# Designing a minibinder for a bacterial SRPBCC family protein

Target, an SRPBCC family protein: MAHYTEKTITVNLPADKIWQVLDDFSSVERFAATIQSSPIIGDITSGLGTKRKCTFHDGSSLVEEIIEYRQNEKIALRLSDYTLPLKSMQAEIKVTAIDDKQSELFMSTEFEVKAGPLGWLLGQFLMRPMMKSVFKNQLAGLAYHCATGRQIDKKMPAKEELTDWVIG

Starting binder, 69 residues: DEEEDEEEIEEALRELREAAKSDDPDVERLFIRFLKAMGFSEDFFKNMDPEEFRAHMRRFLEVVKELDE

The site is a largely hydrophobic helical stretch of the target, P117 to N137, bordered by K114–G116, T83–P85, T34 and the more polar F56–D58 edge. The binder meets it with four helices and their loops.

Every structure and binding effect here is a computational prediction, not a measurement. Each variant is built from and compared with the current lead, initially the starting binder. Residues belong to the binder unless marked as the target's.

## The target's helical face and its borders

Which direction does predicted binding move with D1S, L16V and M48L?

Prediction: Sharply upward. In the loop before helix 4, M48 reaches only target S133, whereas L48 also meets target M130 and V134. Branched leucine plausibly fits this hydrophobic patch better. Positions 1 and 16 make no stable contact, but helix 1 gains some elsewhere, so the credit cannot be divided. All three substitutions carry forward as the current lead.

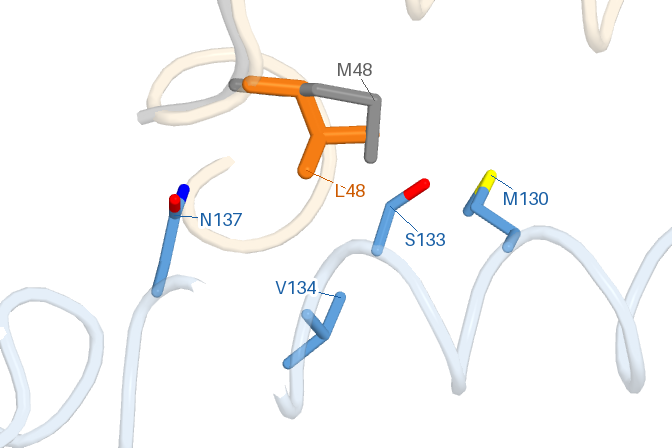
M48L beside target M130, S133 and V134, with the old side chain gray, the new one orange and target residues blue. Each close-up shows one of several predicted models, with close polar atoms joined by dashes; the text goes by what most predictions agree on, which may be fewer bonds.

Is the E6R, F34L, F44M variant likely to gain or lose affinity?

Prediction: Likely to lose it. R6 gives up glutamate's hydrogen bond to the target L118 backbone, and L34 trades target L122 for L126. In helix 3, M44 keeps target F56 but loses V134, suggesting that a ring spans them better. The lead stands.

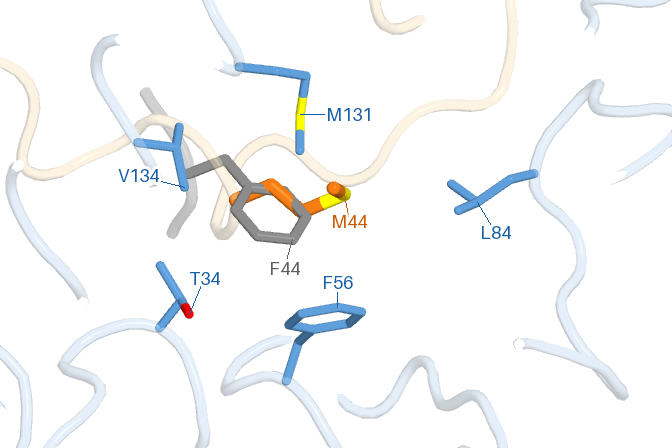
F44M among target T34, F56 and V134.

Does the E6Y, N47L, F60S variant represent an improvement?

Prediction: No, a large regression, and the binder shifts. L47 exchanges a backbone hydrogen bond with target N137 for packing on target T34 and V134. Y6 loses target L118. In helix 4, small, polar serine probably leaves bare the surface that F60 covers on target L122, F125 and L126.

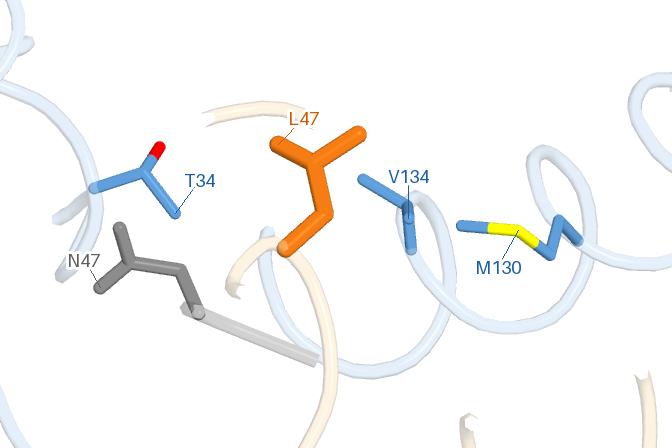
N47L near target T34 and V134, with the old binder overlaid on the new pose.

Do E2Y, D5F and L35W strengthen or weaken the modelled complex?

Prediction: They weaken it greatly. F5 adds target P85 and L122, and W35 reaches target M130, but positions 2 and 6 lose their hydrogen bonds to the target backbone. The added bulk may displace helix 1.

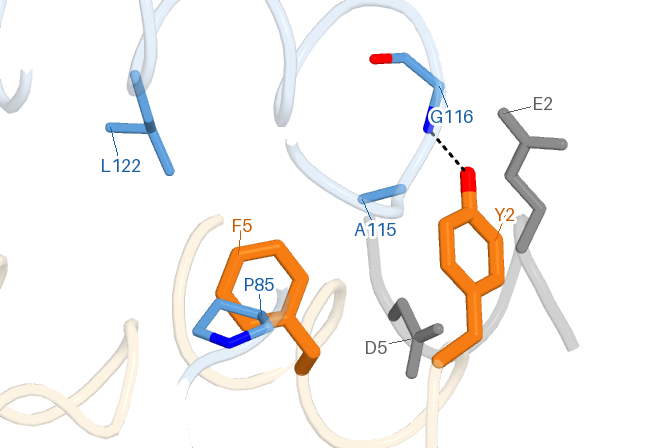
E2Y and D5F near target P85, A115 and L122, with the old binder overlaid on the new pose.

## Helices 3 and 4 and their neighbors

Would the E42K, D43K, H56I variant be a stronger or weaker candidate?

Prediction: Far weaker, it seems, with no reliable placement on the target. Lysines might seem suited to acidic target D58, but E42 and D43 engage that edge through hydrogen bonds involving backbone atoms. Isoleucine also cannot reproduce the hydrogen bond from H56 to target S133.

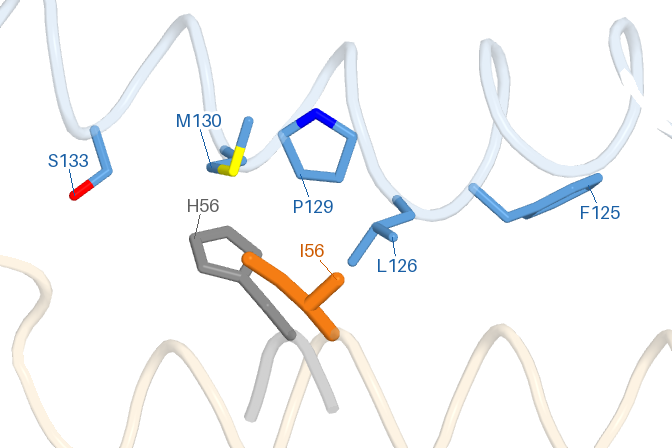
H56I beside target P129, M130 and S133.

Is the E2K, F40R, R59L variant predicted to strengthen or weaken binding?

Prediction: To weaken it severely; no dependable complex emerges. R59 only grazes the target and E2 lies at the rim, but F40, in the loop after helix 2, nestles against target L84, M127 and M130. Burying a charge there is probably costly.

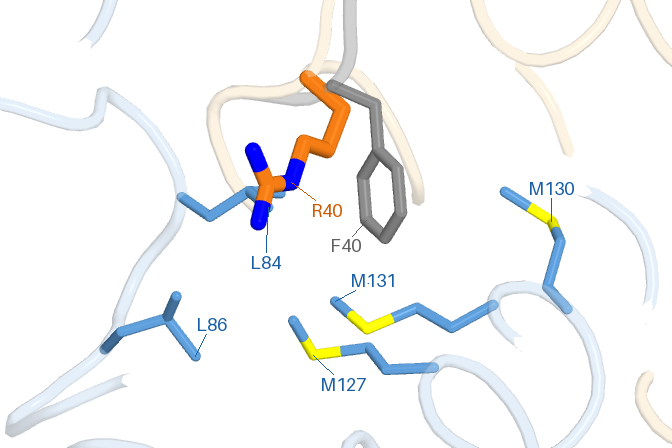
F40R, overlaid on the earlier pose, among target L84, M127 and M130.

Which way does predicted binding move with L13Y, E42S and L67W?

Prediction: Downward. Y13 gains packing on target L118 and L121, and W67 extends from target L121 to W120 and F125. However, the binder shifts, S42 loses the hydrogen bond to target D58, and several helix 1 contacts disappear. A wider hydrophobic footprint apparently does not compensate.

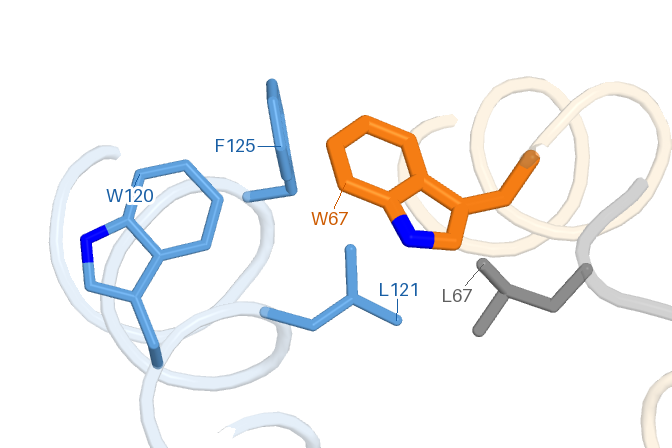
L67W against target W120, L121 and F125.

Is affinity likely to rise or fall with E2P, E6P and D43N?

Prediction: Likely neither; it probably holds. Both prolines lose contact and N43 only brushes target D58, while the binder shifts to bring L13 and L35 onto target leucines. That packing, or relief of the repulsion between D43 and target D58, may offset the lost hydrogen bonds. The lead is unchanged.

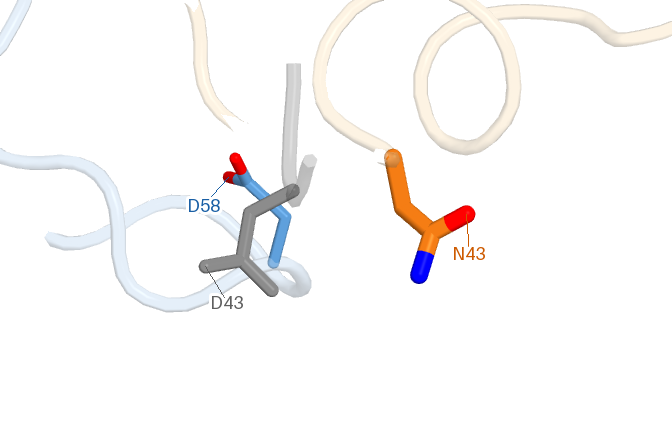
D43N beside target D58, with the old binder overlaid on the new pose.

Does the F34V, H56S, L67F variant improve on the current lead?

Prediction: No, it is a major regression. V34 still reaches target L122 and F67 broadens its contacts, but S56 loses histidine's hold on target M130 and S133. Serine is polar, yet probably too short to replace a ring that both packs and hydrogen-bonds.

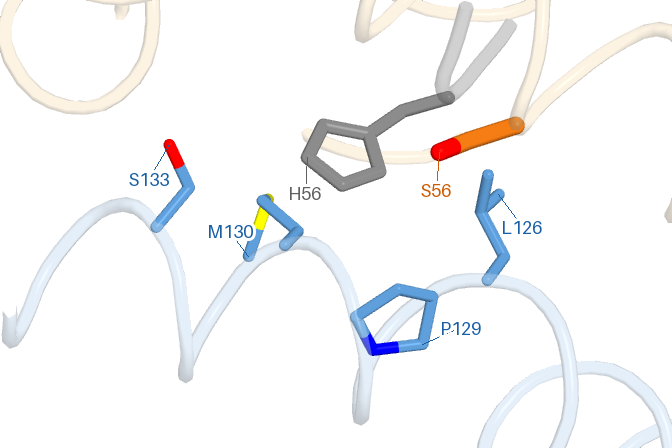
H56S near target P129, M130 and S133.

## The loop after helix 2 and its surroundings

Do F31E, F40D and F44H strengthen or weaken the modelled complex?

Prediction: They weaken it drastically, leaving its geometry uncertain. In the lead, F31 covers target L126, F40 target L84, M127 and M130, and F44 target F56 and V134. Charged or polar groups are presumably poor partners for these greasy surfaces.

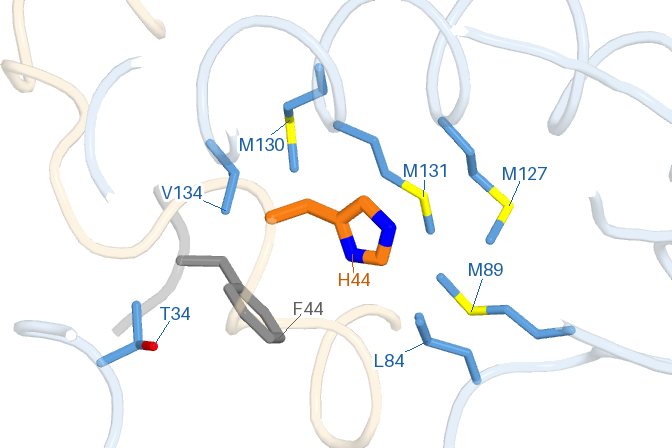
F44H, overlaid on the earlier pose, near target T34, M130 and V134.

Would D5N, F40Q and E42I make a stronger or weaker candidate?

Prediction: Much weaker, it seems, with no trustworthy docking. D5 rests on target A115, and E42 bonds to target D58 through backbone. Glutamine puts a polar amide in the hydrophobic seat of F40, hinting that a neutral charge is not enough there.

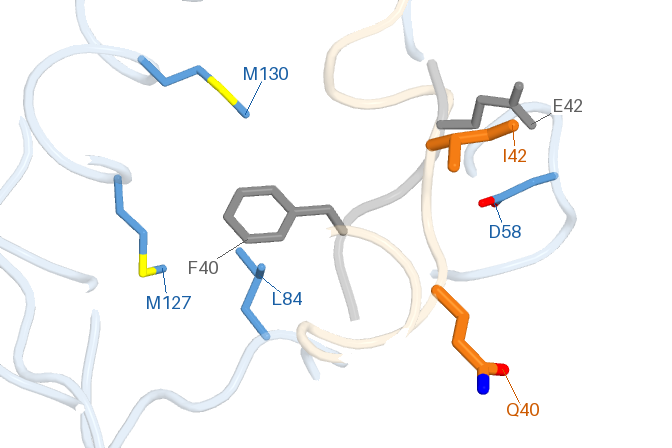
F40Q and E42I, overlaid on the earlier pose, near target D58, L84 and M127.

Are F40V, N47D and E52Q predicted to strengthen or weaken binding?

Prediction: To weaken it greatly; the binder finds no convincing position. Valine is hydrophobic but may be too small to bridge target L84, M127 and M130. The other substitutions alter the charge of residues hydrogen-bonded to target N137 and S133, and may contribute.

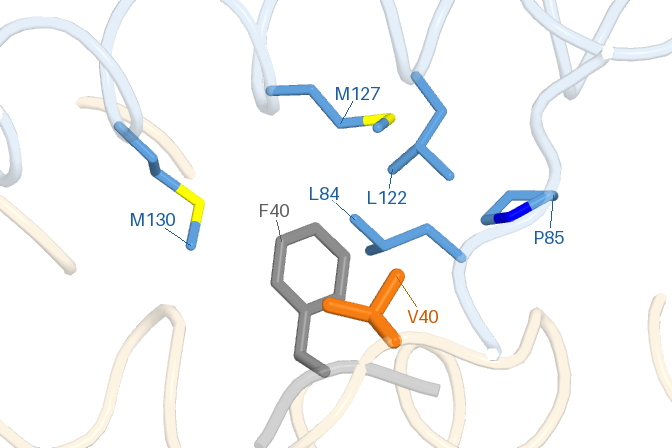
F40V among target L84, M127 and M130.

Where does predicted binding go with S41M, E42K and F60L?

Prediction: Steeply downward, without a reliable arrangement. Methionine lacks the hydroxyl with which S41 can bond to target D58, K42 reverses the neighboring charge, and leucine offers target F125 and L126 less surface than F60. Any of these could matter.

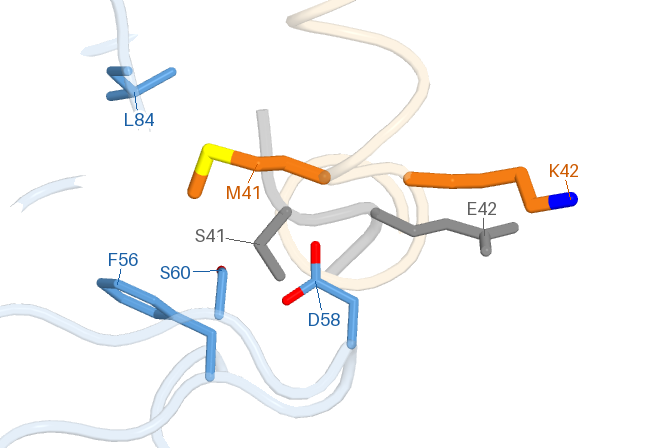
S41M and E42K near target F56, D58 and S60.

Is the E2F, L35Q, R59Y variant likely to gain or lose affinity?

Prediction: Likely to lose a great deal. F2 moves from target A115 and G116 to K114, Q35 loses a faint touch on target L126, and Y59 settles against target F125. D5 and E6 also lose contacts, but these changes do not readily explain so large a drop.

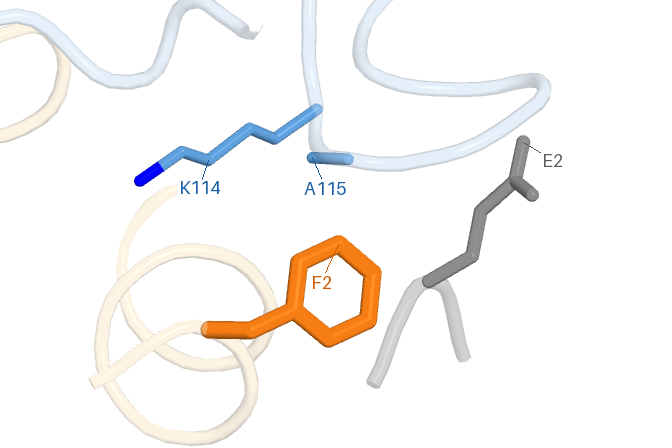
E2F near target K114 and A115, with the old binder overlaid on the new pose.

Does the G39V, E52I, H56V variant represent an improvement?

Prediction: No, a severe regression with no credible complex. E52 and H56 both hydrogen-bond to target S133, which neither replacement side chain can do. Valine may also strain the loop where G39 bonds through its backbone to target T83.

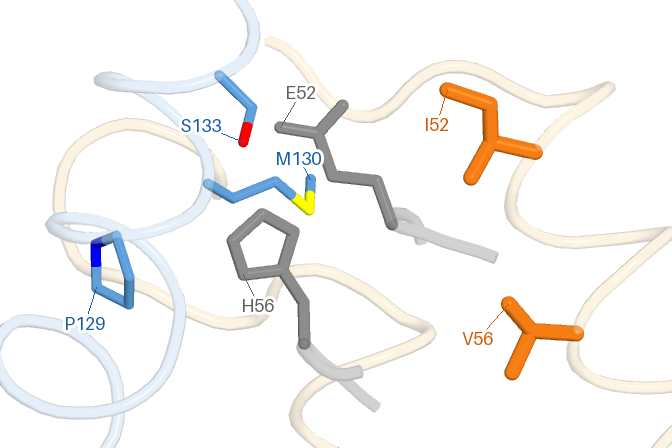
H56V and E52I, overlaid on the earlier pose, near target P129, M130 and S133.

## Helix 1 and the central patch

Do E6W, I9N and E42K strengthen or weaken the modelled complex?

Prediction: They weaken it markedly. W6 lies on target G116 and P117 without glutamate's hydrogen bond, polar N9 retreats from isoleucine's packing on target A115 and L118, and K42 loses target D58. Losses in two separate regions probably add up.

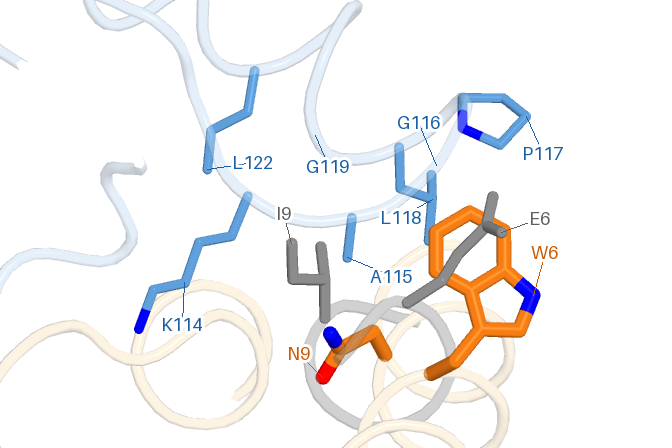
E6W and I9N beside target A115, G116, P117 and L118.

Would the G39R, F40Y, F44M variant be a stronger or weaker candidate?

Prediction: Far weaker, it seems. R39 preserves the backbone bond to target T83, but Y40 loses target M130 and M44 again loses target V134. Even conservative substitutions appear to fit this patch less well, though helix 1 also loses hydrogen bonds.

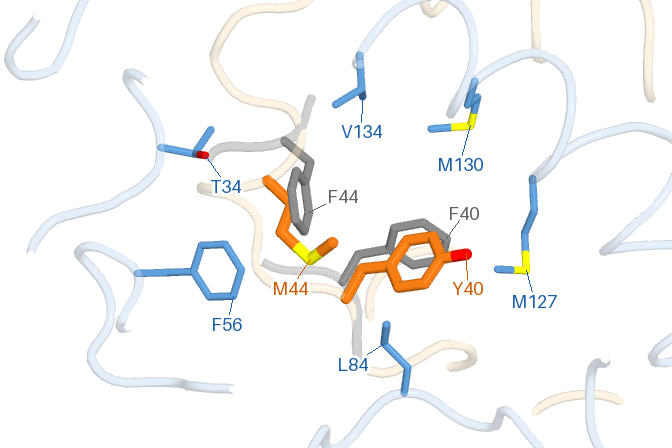
F40Y and F44M among target F56, L84, M127, M130 and V134.

Are E6D, E10Q and E52Q predicted to strengthen or weaken binding?

Prediction: To weaken it substantially. Aspartate keeps the charge of E6 but is apparently too short to reach the target L118 backbone, and Q10 only skims the residue that E10 packs against. Q52 retains its hydrogen bond to target S133, so the visible losses center on helix 1.

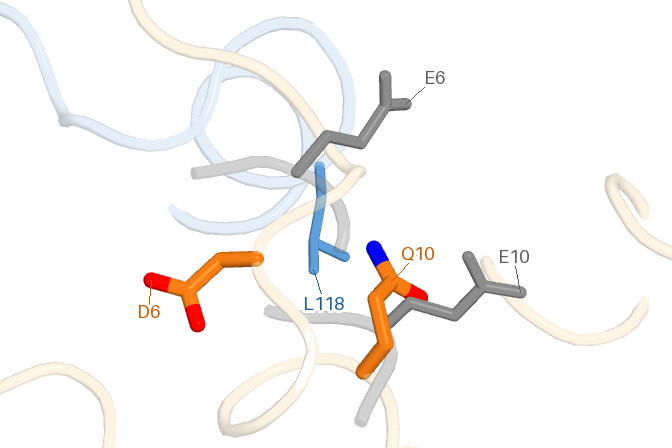
E6D and E10Q near target L118, with the old binder overlaid on the new pose.

Which direction does predicted binding move with E2L, E18A and D23G?

Prediction: Upward. L2 keeps the packing on target A115 and gives up the hydrogen bond to the target G116 backbone. E6 takes over that bond and adds packing on target G116 and P117, which may seat helix 1 better. Positions 18 and 23 have no stable contact before or after, and no substitution is tested alone. All three carry forward.

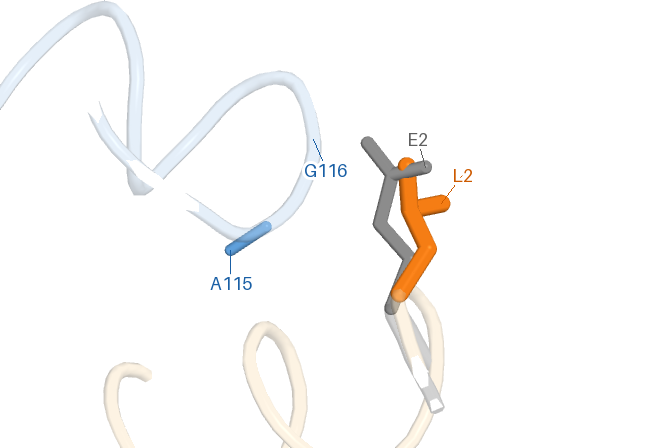
E2L beside target A115 and G116.

## What this target wants

The best design combines D1S, E2L, L16V, E18A, D23G and M48L. Its modelled interface is confident, and it is predicted to bind far better than the starting binder.

Final sequence: SLEEDEEEIEEALREVRAAAKSGDPDVERLFIRFLKAMGFSEDFFKNLDPEEFRAHMRRFLEVVKELDE

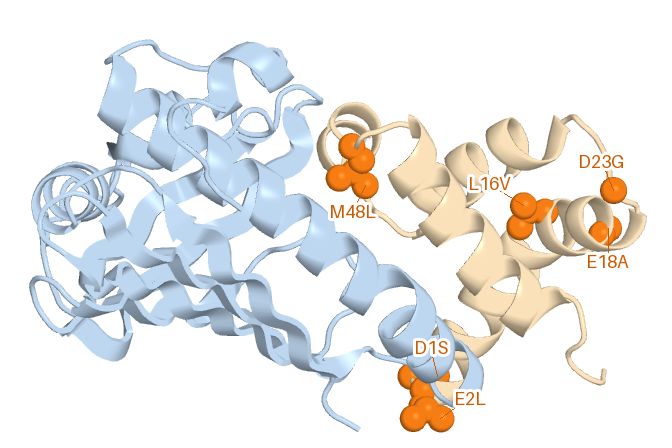
The final complex, with the target pale blue, the binder pale orange and side chains that differ from the start as orange spheres.

Because substitutions come in threes, preferences at single positions are inferences. The predictions favor a hydrophobic center: phenylalanine at 40 against target L84, M127 and M130, at 44 between target F56 and V134, and at 60 over target L122, F125 and L126. F31, F34 and M38 support it, with leucine at 48 beside target V134.

Around that center, they favor well-placed hydrogen bonds: G39 to target T83, S41 and E42 to target D58, N47 to target N137, and E52 and H56 to target S133. On helix 1, they favor I9 against target L118 and glutamate at 6, long enough to reach the backbone of target G116, L118 and G119, although one shifted pose does as well as its lead without it. Position 2 accepts leucine.

The predictions discourage polar or smaller replacements for the central phenylalanines, even tyrosine at 40, as well as lysine at 42 and the loss of histidine at 56. Every variant that adds large aromatics at the rim fares worse, even when those rings make new contacts.